Substitutions in a nanobody against a bacterial CopG family protein

The target is a bacterial ribbon-helix-helix protein of the CopG family, with this sequence: MNTVSVRLSAEELKKIRALSKQEGKGKSTVVRELIREGFIYKSLQAYREGRRSIGTLAQDLGISISATIDLLANFGIEAPVTYDDYLESVETLQRLK

The starting nanobody, numbered sequentially along its chain, is: QVQLVESGGGLVQPGGSLRLSCAASGSNVAINPMGWYRQAPGKQRELVAHITINFEPDYADSVKGRFTISRDNAKNTVYLQMNSLKPEDTAVYYCNERPLLFRLLFGGSLGGYGSWGQGTQVTVSS

Structure prediction before any mutation:
Amino acid sequence: MNTVSVRLSAEELKKIRALSKQEGKGKSTVVRELIREGFIYKSLQAYREGRRSIGTLAQDLGISISATIDLLANFGIEAPVTYDDYLESVETLQRLK
Amino acid sequence: QVQLVESGGGLVQPGGSLRLSCAASGSNVAINPMGWYRQAPGKQRELVAHITINFEPDYADSVKGRFTISRDNAKNTVYLQMNSLKPEDTAVYYCNERPLLFRLLFGGSLGGYGSWGQGTQVTVSS
């Protein structure tokens, strides 16, 4: 684990303390969780906006293609219906190359 | 409907080990944040361990090096391996699930902390 120092406003600290109390978590845990959620959110936005392929999204999130398809479905984002559909899409693209 | 079923609690001597299980249905353990919480009599419920996608698990300072959270995606199950148990670990242990990006969907804090199991008692006593 590495350390990075940032300055936080009084308002940011107040929100972190409130979440810490409400959720029964340490303040450092809350901060890490918020950062991780932000990364995940930005990755999903990039995919939805066509700036990332589903394969790149899965790699960025560190999960399987199958889990990525399930994740996208949970947020109502268009994706291959099944993992088999993804595999067929990859094979088709490779043949067109 | 998310359902969480905890098991594996019991009575154990100090220094002993237990493995808790949380079987989930209606939620994908591979995607959704999962955690173990505990509540001792007269105390507030506190986070013990938490796991999410793409990142190392988080632990309360009091259990680091002794407890390990893990998951089996094929069984849709989360585990808490508890080693070197101490009397202060005595509590009811609860499994918790939340939708990924919960705060985005619900605008921050929600009462009830997502979906919860019924709890399993762990008692560490000589």
């Amino acid at each position: 684990m590495n350390t990075v120092s940032v300055r936080l406003s009084a308002e940011e600290l107040k929100k972190i303390r409130a979440l810490s109390k409400q959720e029964g978590k340490g303040k450092s845990t809350v901060v890490r969780e918020l950062i991780r959620e932000g990364f995940i959110y930005k990755s999903l936005q990039a995919y939805r906006e066509g700036r990332r392929s589903i394969g790149t999204l899965a790699q960025d999130l560190g999960i399987s293609i199958s889990a990525t398809i399930d994740l996208l479905a949970n947020f109502g984002i268009e994706a291959p219906v099944t993992y088999d559909d993804y595999l067929e899409s990859v094979e088709t693209l490779q043949r067109l190359k | 409907q998310v359902q969480l079923v905890e098991s594996g609690g019991g009575l154990v001597q100090p220094g002993g080990s237990l493995r808790l299980s949380c079987a989930a249905s209606g939620s994908n353990v591979a995607i959704n944040p999962m955690g173990w919480y505990r509540q001792a009599p007269g105390k507030q419920r506190e986070l013990v361990a938490h796991i999410t996608i793409n990142f190392e698990p988080d632990y309360a300072d009091s259990v680091k090096g002794r407890f390990t959270i893990s998951r089996d995606n094929a069984k849709n199950t989360v585990y808490l391996q508890m080693n070197s148990l101490k009397p202060e670990d005595t509590a009811v242990y609860y499994c918790n699930e939340r939708p990924l990006l919960f705060r985005l969907l619900f605008g921050g804090s929600l009462g009830g902390y997502g979906s919860w199991g019924q709890g399993t008692q762990v008692t560490v006593s000589s």

All structures and binding changes here are computational predictions, not measurements.

Step 1. If you tried F55W in CDR2 with R98F, L100I and Y113S in CDR3 of the starting binder, what would you anticipate for binding?

Prediction: A decline. Neither design settles into a reliable position on the target, so contacts cannot explain the loss, and no single substitution can be blamed. The starting design remains the reference, the best so far.

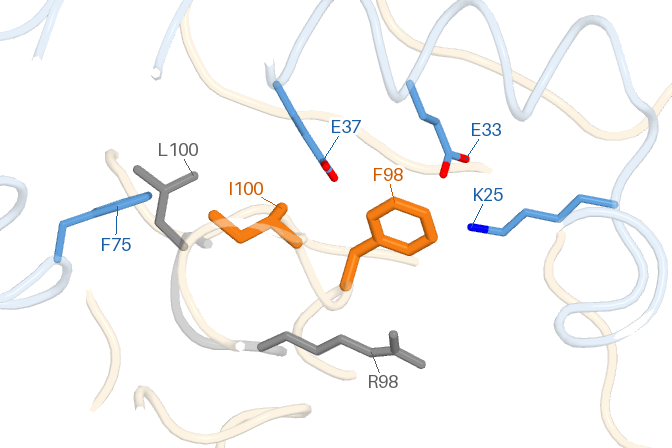
R98F and L100I near target Lys25, Glu33, Glu37 and Phe75, with the old binder laid onto the new pose; old side chains are gray, new ones orange and target residues blue. Only one of the repeated predictions is pictured each time, with dashes for its possible hydrogen bonds; only those that persist from model to model count as bonds in the text.

Step 2. Suppose you can only afford variants that improve binding. Does F102H, in CDR3, qualify?

Prediction: It doesn't; binding is flat. The smaller, more polar histidine just grazes target Glu23 and Glu37, while the reference is too uncertainly placed for comparison. Phe102 stays.

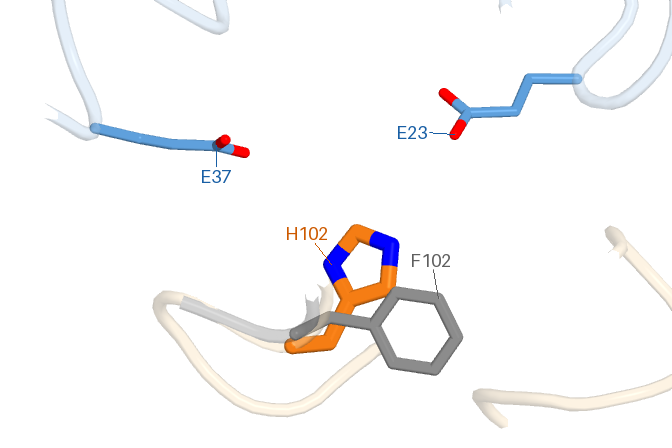
F102H with target Glu23 and Glu37.

Step 3. If P33V went into CDR1, would the complex be more or less stable?

Prediction: More stable. Val33 makes no lasting contact with the target, yet the binder now takes a defined position. Replacing proline frees the backbone and restores an amide hydrogen, so the benefit may come through loop shape. This variant becomes the reference.

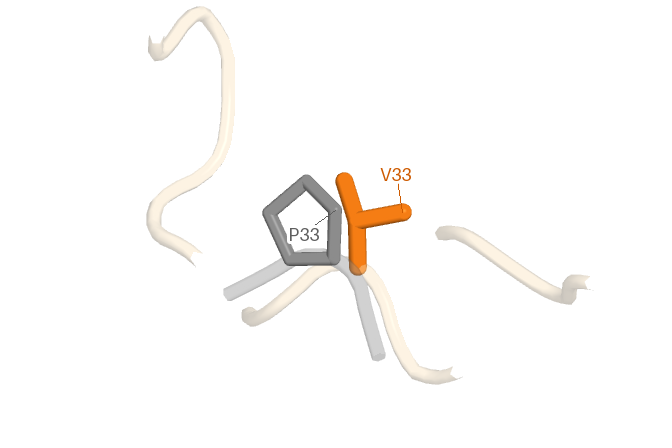
P33V, with no target residue close enough to be drawn.

Step 4. What would you expect for binding from I53T and F55Y in CDR2, together with L100I and R103E in CDR3?

Prediction: A large decline. In the reference, binder Ile53 lies against target Ile40, Leu61 and Ile63, Phe55 against Arg36, Phe39 and Ile40, and Leu100 against Ile40 and Leu71. Binder Arg103 forms salt bridges with target Glu23, Glu33 and Glu37.

The variant has no dependable placement. A negative charge among glutamates and a polar threonine on a hydrophobic patch are plausible causes, though neither is isolated. The reference is unchanged.

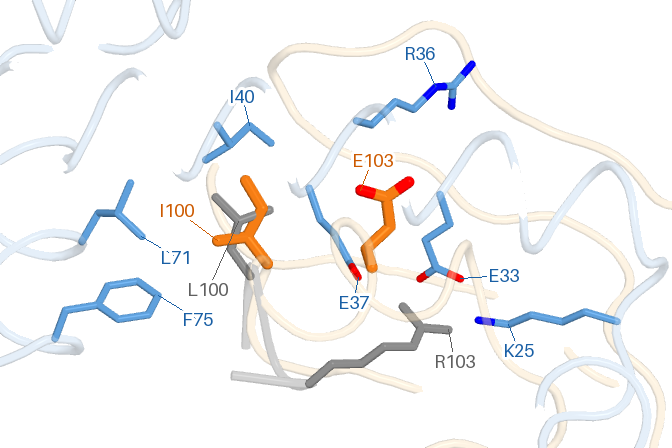
R103E and L100I, laid onto the earlier pose, near target Glu33, Glu37, Ile40 and Leu71.

Step 5. On a budget reserved for better binders, does L100F, in CDR3, make the cut?

Prediction: It doesn't; binding goes down. Binder Leu100 touches target Ile40 and Leu71. Phenylalanine keeps Ile40 but trades Leu71 for Glu37, and neighbouring binder Leu101 loses its own contact with Ile40. The rigid ring seems to fit this hydrophobic spot less well, so Leu100 stays.

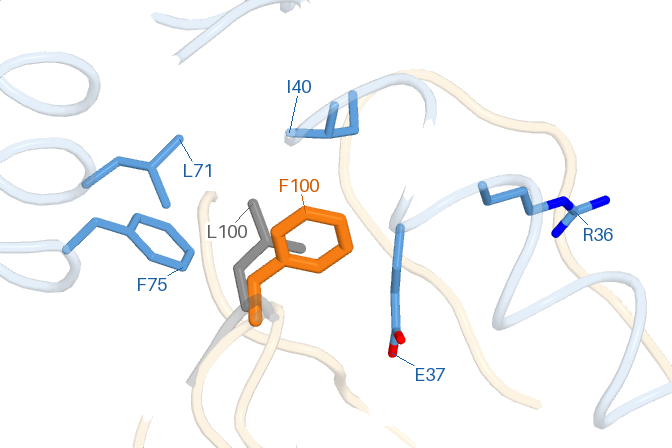
L100F with target Glu37, Ile40 and Leu71.

Step 6. With F55R and D58G in CDR2 and L100N and R103Y in CDR3, would the complex gain or lose stability?

Prediction: It becomes much less stable. The variant cannot be placed with confidence. It removes the charges that pair binder Asp58 with target Arg32 and binder Arg103 with the glutamates, and it puts polar side chains where Phe55 and Leu100 cover target Ile40. Any of these could contribute, and none is kept.

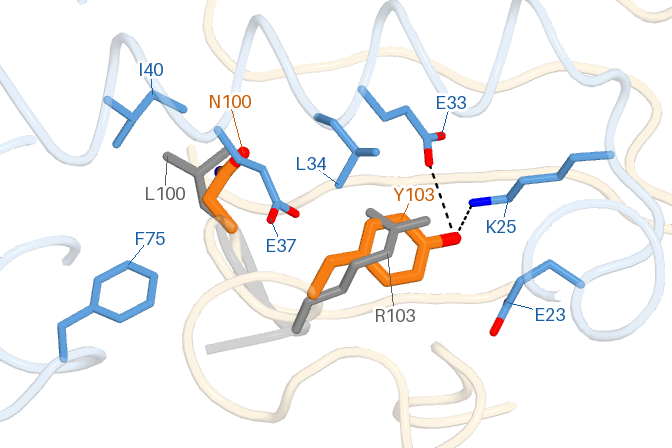
R103Y and L100N near target Glu23, Glu33, Glu37 and Ile40.

Step 7. If you tried D58Q alone in CDR2, how would you expect binding to respond?

Prediction: A decline. Binder Asp58 forms a salt bridge with target Arg32, and with glutamine the binder's position becomes uncertain. Glutamine can make hydrogen bonds but has no charge, which suggests that the ion pair helps anchor this loop. Asp58 stays.

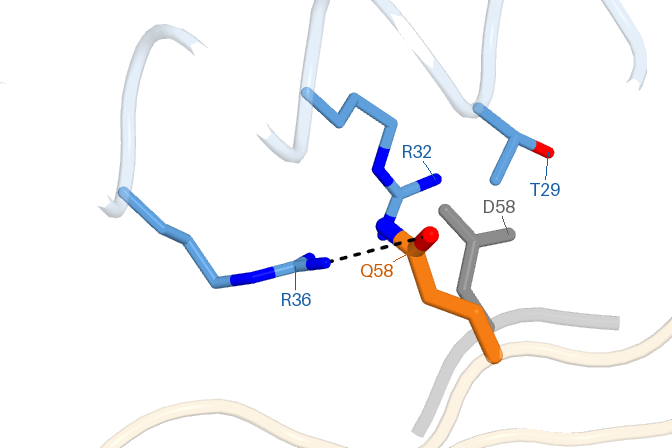
D58Q with target Thr29, Arg32 and Arg36.

Step 8. If only gains in binding are worth paying for, does the combination of V33P and M34F in CDR1 with F102L and L110D in CDR3 qualify?

Prediction: It doesn't; binding falls sharply. Binder Val33, Met34 and Leu110 have no persistent target contacts, and Phe102 only skims the glutamates, yet the variant loses its defined position. Restoring proline reverses step 3 and is a likely contributor, although the other substitutions may share the blame. The reference stands.

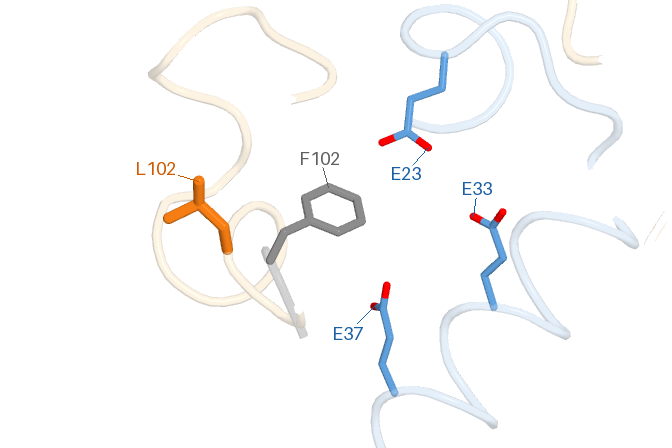
F102L with target Glu23, Glu33 and Glu37.

Step 9. If F102H went into the reference that now carries Val33, would the complex be more or less stable?

Prediction: About equally stable. Binder Phe102 brushes target Glu23, Glu33 and Glu37, and histidine brushes only Glu37. Neither ring appears to contribute much, in agreement with step 2. Phe102 stays.

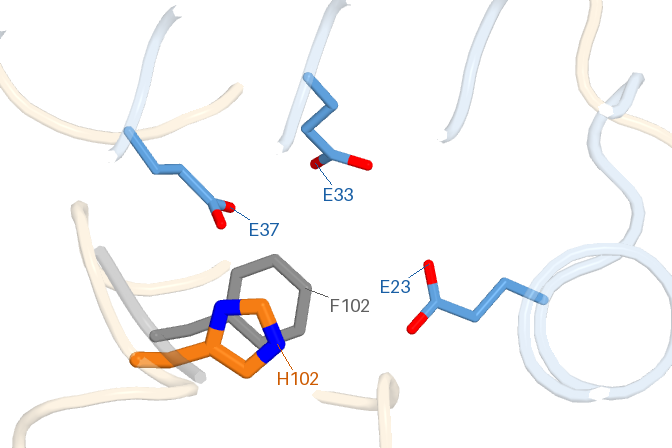
F102H with target Glu23, Glu33 and Glu37.

Step 10. What outcome for binding would you anticipate from T52L in CDR2?

Prediction: An improvement. Binder Thr52 has no consistent target contact, whereas the longer leucine just reaches target Glu33 and Arg36. Binder Asn54 gains contact with target Gly62 but loses its hydrogen bond to the Asp60 backbone, and binder Asp58 comes to rest against target Thr29. Since leucine's own contacts are light, the gain may reflect a reseating of the loop. This variant becomes the reference.

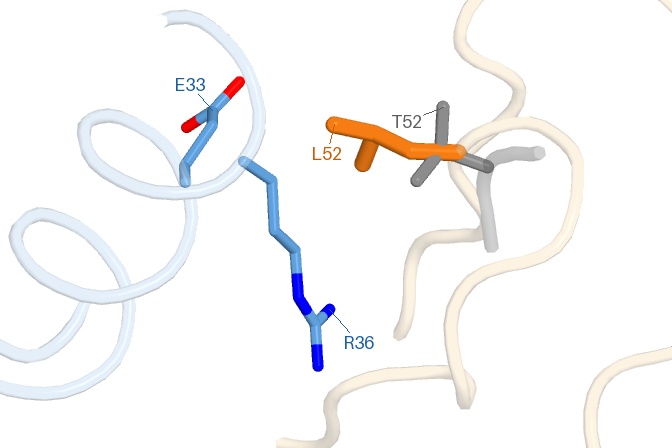
T52L with target Glu33 and Arg36.

Step 11. Would a budget limited to improved binders cover Y59L in CDR2 with R98T, L101Y and L110M in CDR3?

Prediction: It wouldn't; binding drops steeply. In the reference, binder Arg98 pairs with target Glu33 and Glu37, and Leu101 rests on Glu37, Ile40, Tyr41 and Phe75. Binder Tyr59 grazes target Thr29, and Leu110 meets Glu23.

The variant finds no reliable orientation. Losing the arginine's salt bridges is a reasonable suspect, as is crowding by tyrosine, but their effects cannot be separated. Nothing is carried forward.

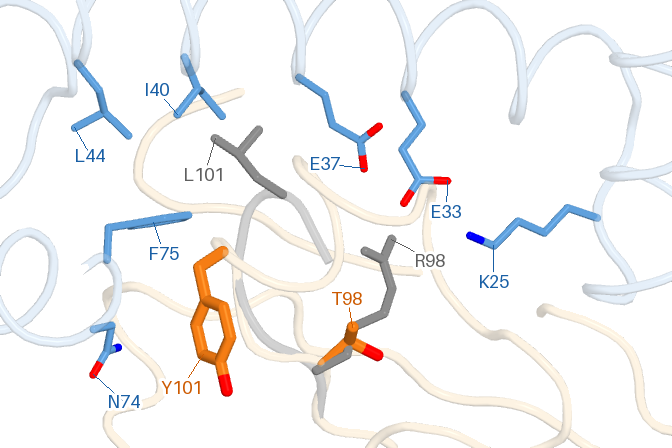
L101Y and R98T, laid onto the earlier pose, near target Glu33, Glu37, Ile40 and Phe75.

Step 12. If I53F and F55Y went into CDR2, and L101R and F102H into CDR3, would the complex be more or less stable?

Prediction: More stable. Binder Phe53 keeps isoleucine's contacts with target Ile40, Leu61 and Ile63 and extends to Leu71. Tyr55 holds target Arg36 and Ile40 but lets go of Phe39. Arg101 gives up most of leucine's contacts, remaining on target Phe75 and adding a hydrogen bond to the Asn74 backbone. His102 has no regular partner.

Nearby, binder Asn54 gains hydrogen bonds to the backbone of target Asp60 and Leu61. Binder Leu100 shifts from target Leu71 to Phe75, which binder Leu105 leaves. Fuller hydrophobic coverage and the new hydrogen bonds could explain the gain, but no substitution can be credited alone. All four enter the reference.

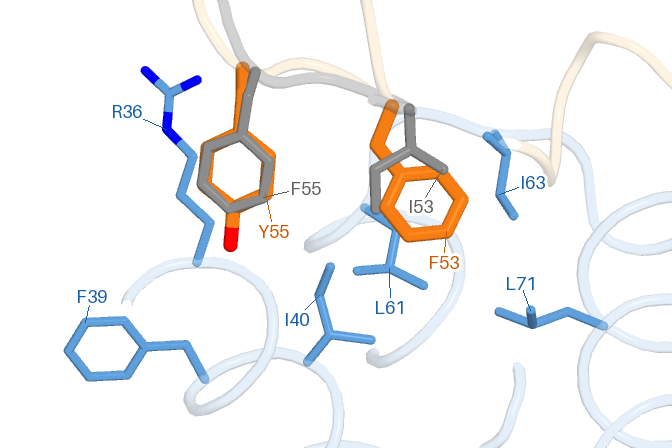
I53F and F55Y with target Arg36, Phe39, Ile40, Leu61, Ile63 and Leu71.

Step 13. If you tried Y55L in CDR2, what would you expect to happen to binding?

Prediction: A large decline. Binder Tyr55 spans target Arg36 and Ile40, but leucine reaches only Arg36. Binder Asp58 also loses a salt bridge to Arg36, and framework Gln44 loses its hydrogen bond to the backbone of target Lys21. A flat ring may be needed to cover Ile40 and support the arginine. Tyr55 stays.

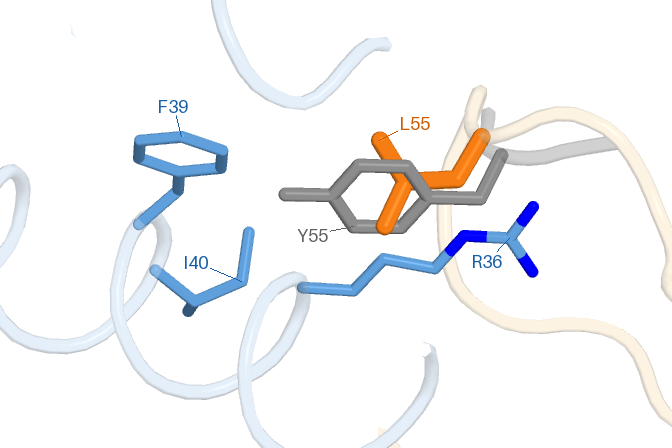
Y55L with target Arg36, Phe39 and Ile40.

Step 14. With funds only for variants that bind better, does Y55W qualify?

Prediction: It doesn't; binding goes down. Tryptophan keeps tyrosine's contacts with target Arg36 and Ile40, adds Phe39 and Leu61, and hydrogen bonds to the Leu61 backbone. However, binder Asn54 loses its hydrogen bonds to target Asp60 and Leu61, along with its packing against Leu61, and bonds to the Gly62 backbone instead. The larger ring seems to win contacts at its neighbour's expense. Tyr55 stays again.

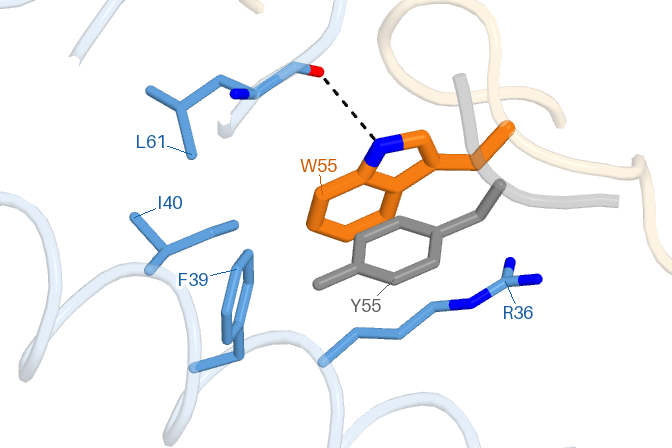
Y55W with target Arg36, Phe39, Ile40 and Leu61.

Step 15. Would L110D, in CDR3, leave the complex more or less stable?

Prediction: About equally stable. Binder Leu110 only skims target Gln22, and aspartate makes no lasting contact. Binder Arg101 leaves target Asn74 and Phe75 for salt bridges with Glu23 and Glu33, close to the like-charged Lys25, while binder Arg103 loses Glu23. These exchanges may roughly cancel. Leu110 stays.

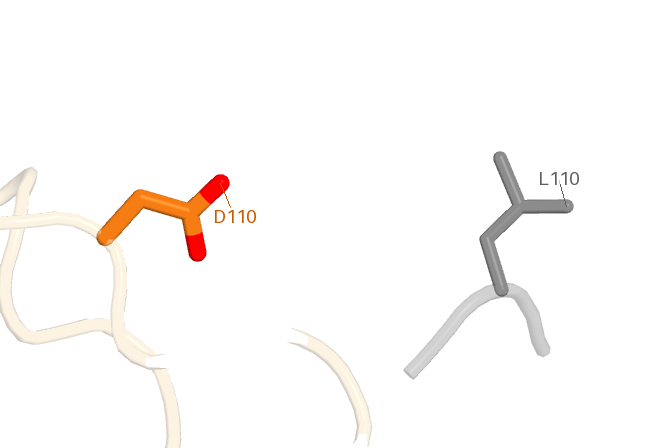
L110D, with the old binder laid onto the new pose and no target residue close enough to be drawn.

Step 16. What would you anticipate for binding if R103A went into CDR3?

Prediction: A decline. Binder Arg103 forms salt bridges with target Glu23, Glu33 and Glu37, and the short, neutral alanine loses them all. Binder Leu52 gains contact with target Ile40, apparently too little to compensate. The attraction to the glutamates seems to outweigh the arginine's closeness to target Lys25. Arg103 stays.

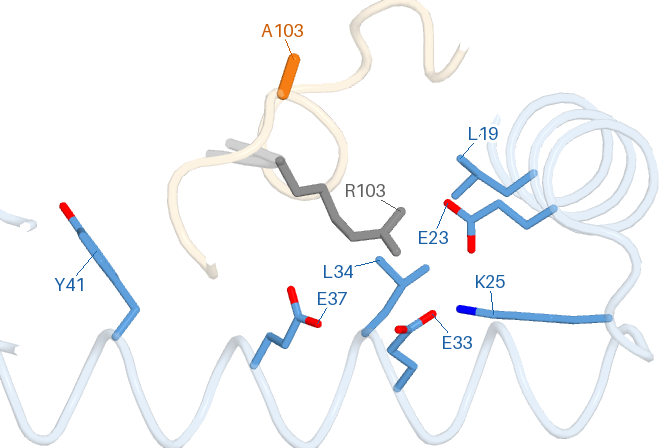
R103A with target Glu23, Lys25, Glu33 and Glu37.

The best design overall comes from step 12 and carries P33V, T52L, I53F, F55Y, L101R and F102H. It is predicted to bind far better than the start, with moderate confidence in the modelled interface.

Its sequence is: QVQLVESGGGLVQPGGSLRLSCAASGSNVAINVMGWYRQAPGKQRELVAHILFNYEPDYADSVKGRFTISRDNAKNTVYLQMNSLKPEDTAVYYCNERPLRHRLLFGGSLGGYGSWGQGTQVTVSS

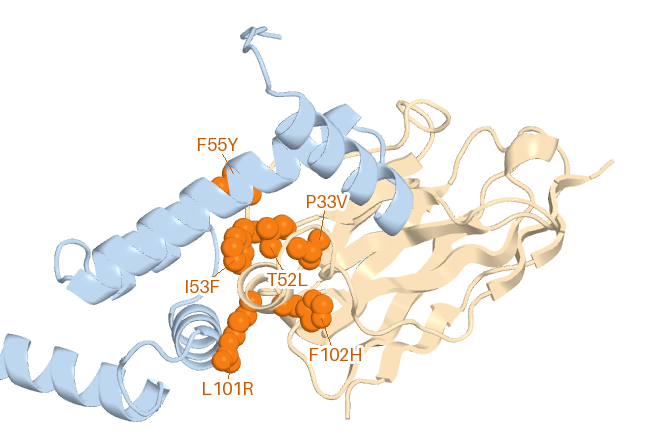
The whole final complex, with the target pale blue, the binder pale orange and side chains that differ from the start as orange spheres.

The predictions favor a binder that covers the target's hydrophobic patch and matches the charges beside it. Binder Phe53 and Leu100 share the surface formed by target Ile40, Leu61, Ile63, Leu71 and Phe75, with binder Arg101 and Leu104 also on Phe75. At binder position 55, tyrosine fares better than leucine or tryptophan, covering target Arg36 and Ile40 while leaving Asn54 room to bond to the target backbone.

For the charged surfaces, the predictions favor aspartate at binder position 58, facing target Arg32 and Arg36, and arginine at 103, facing Glu23, Glu33 and Glu37. Binder Arg98 joins the same acidic cluster, though it is never changed alone. Valine at 33 and leucine at 52 help despite little or no direct contact, while positions 102 and 110 tolerate histidine and aspartate, respectively.

The choices to avoid, on these predictions, are proline at binder position 33, leucine or tryptophan at 55, phenylalanine at 100, and removing the charge at 58 or 103.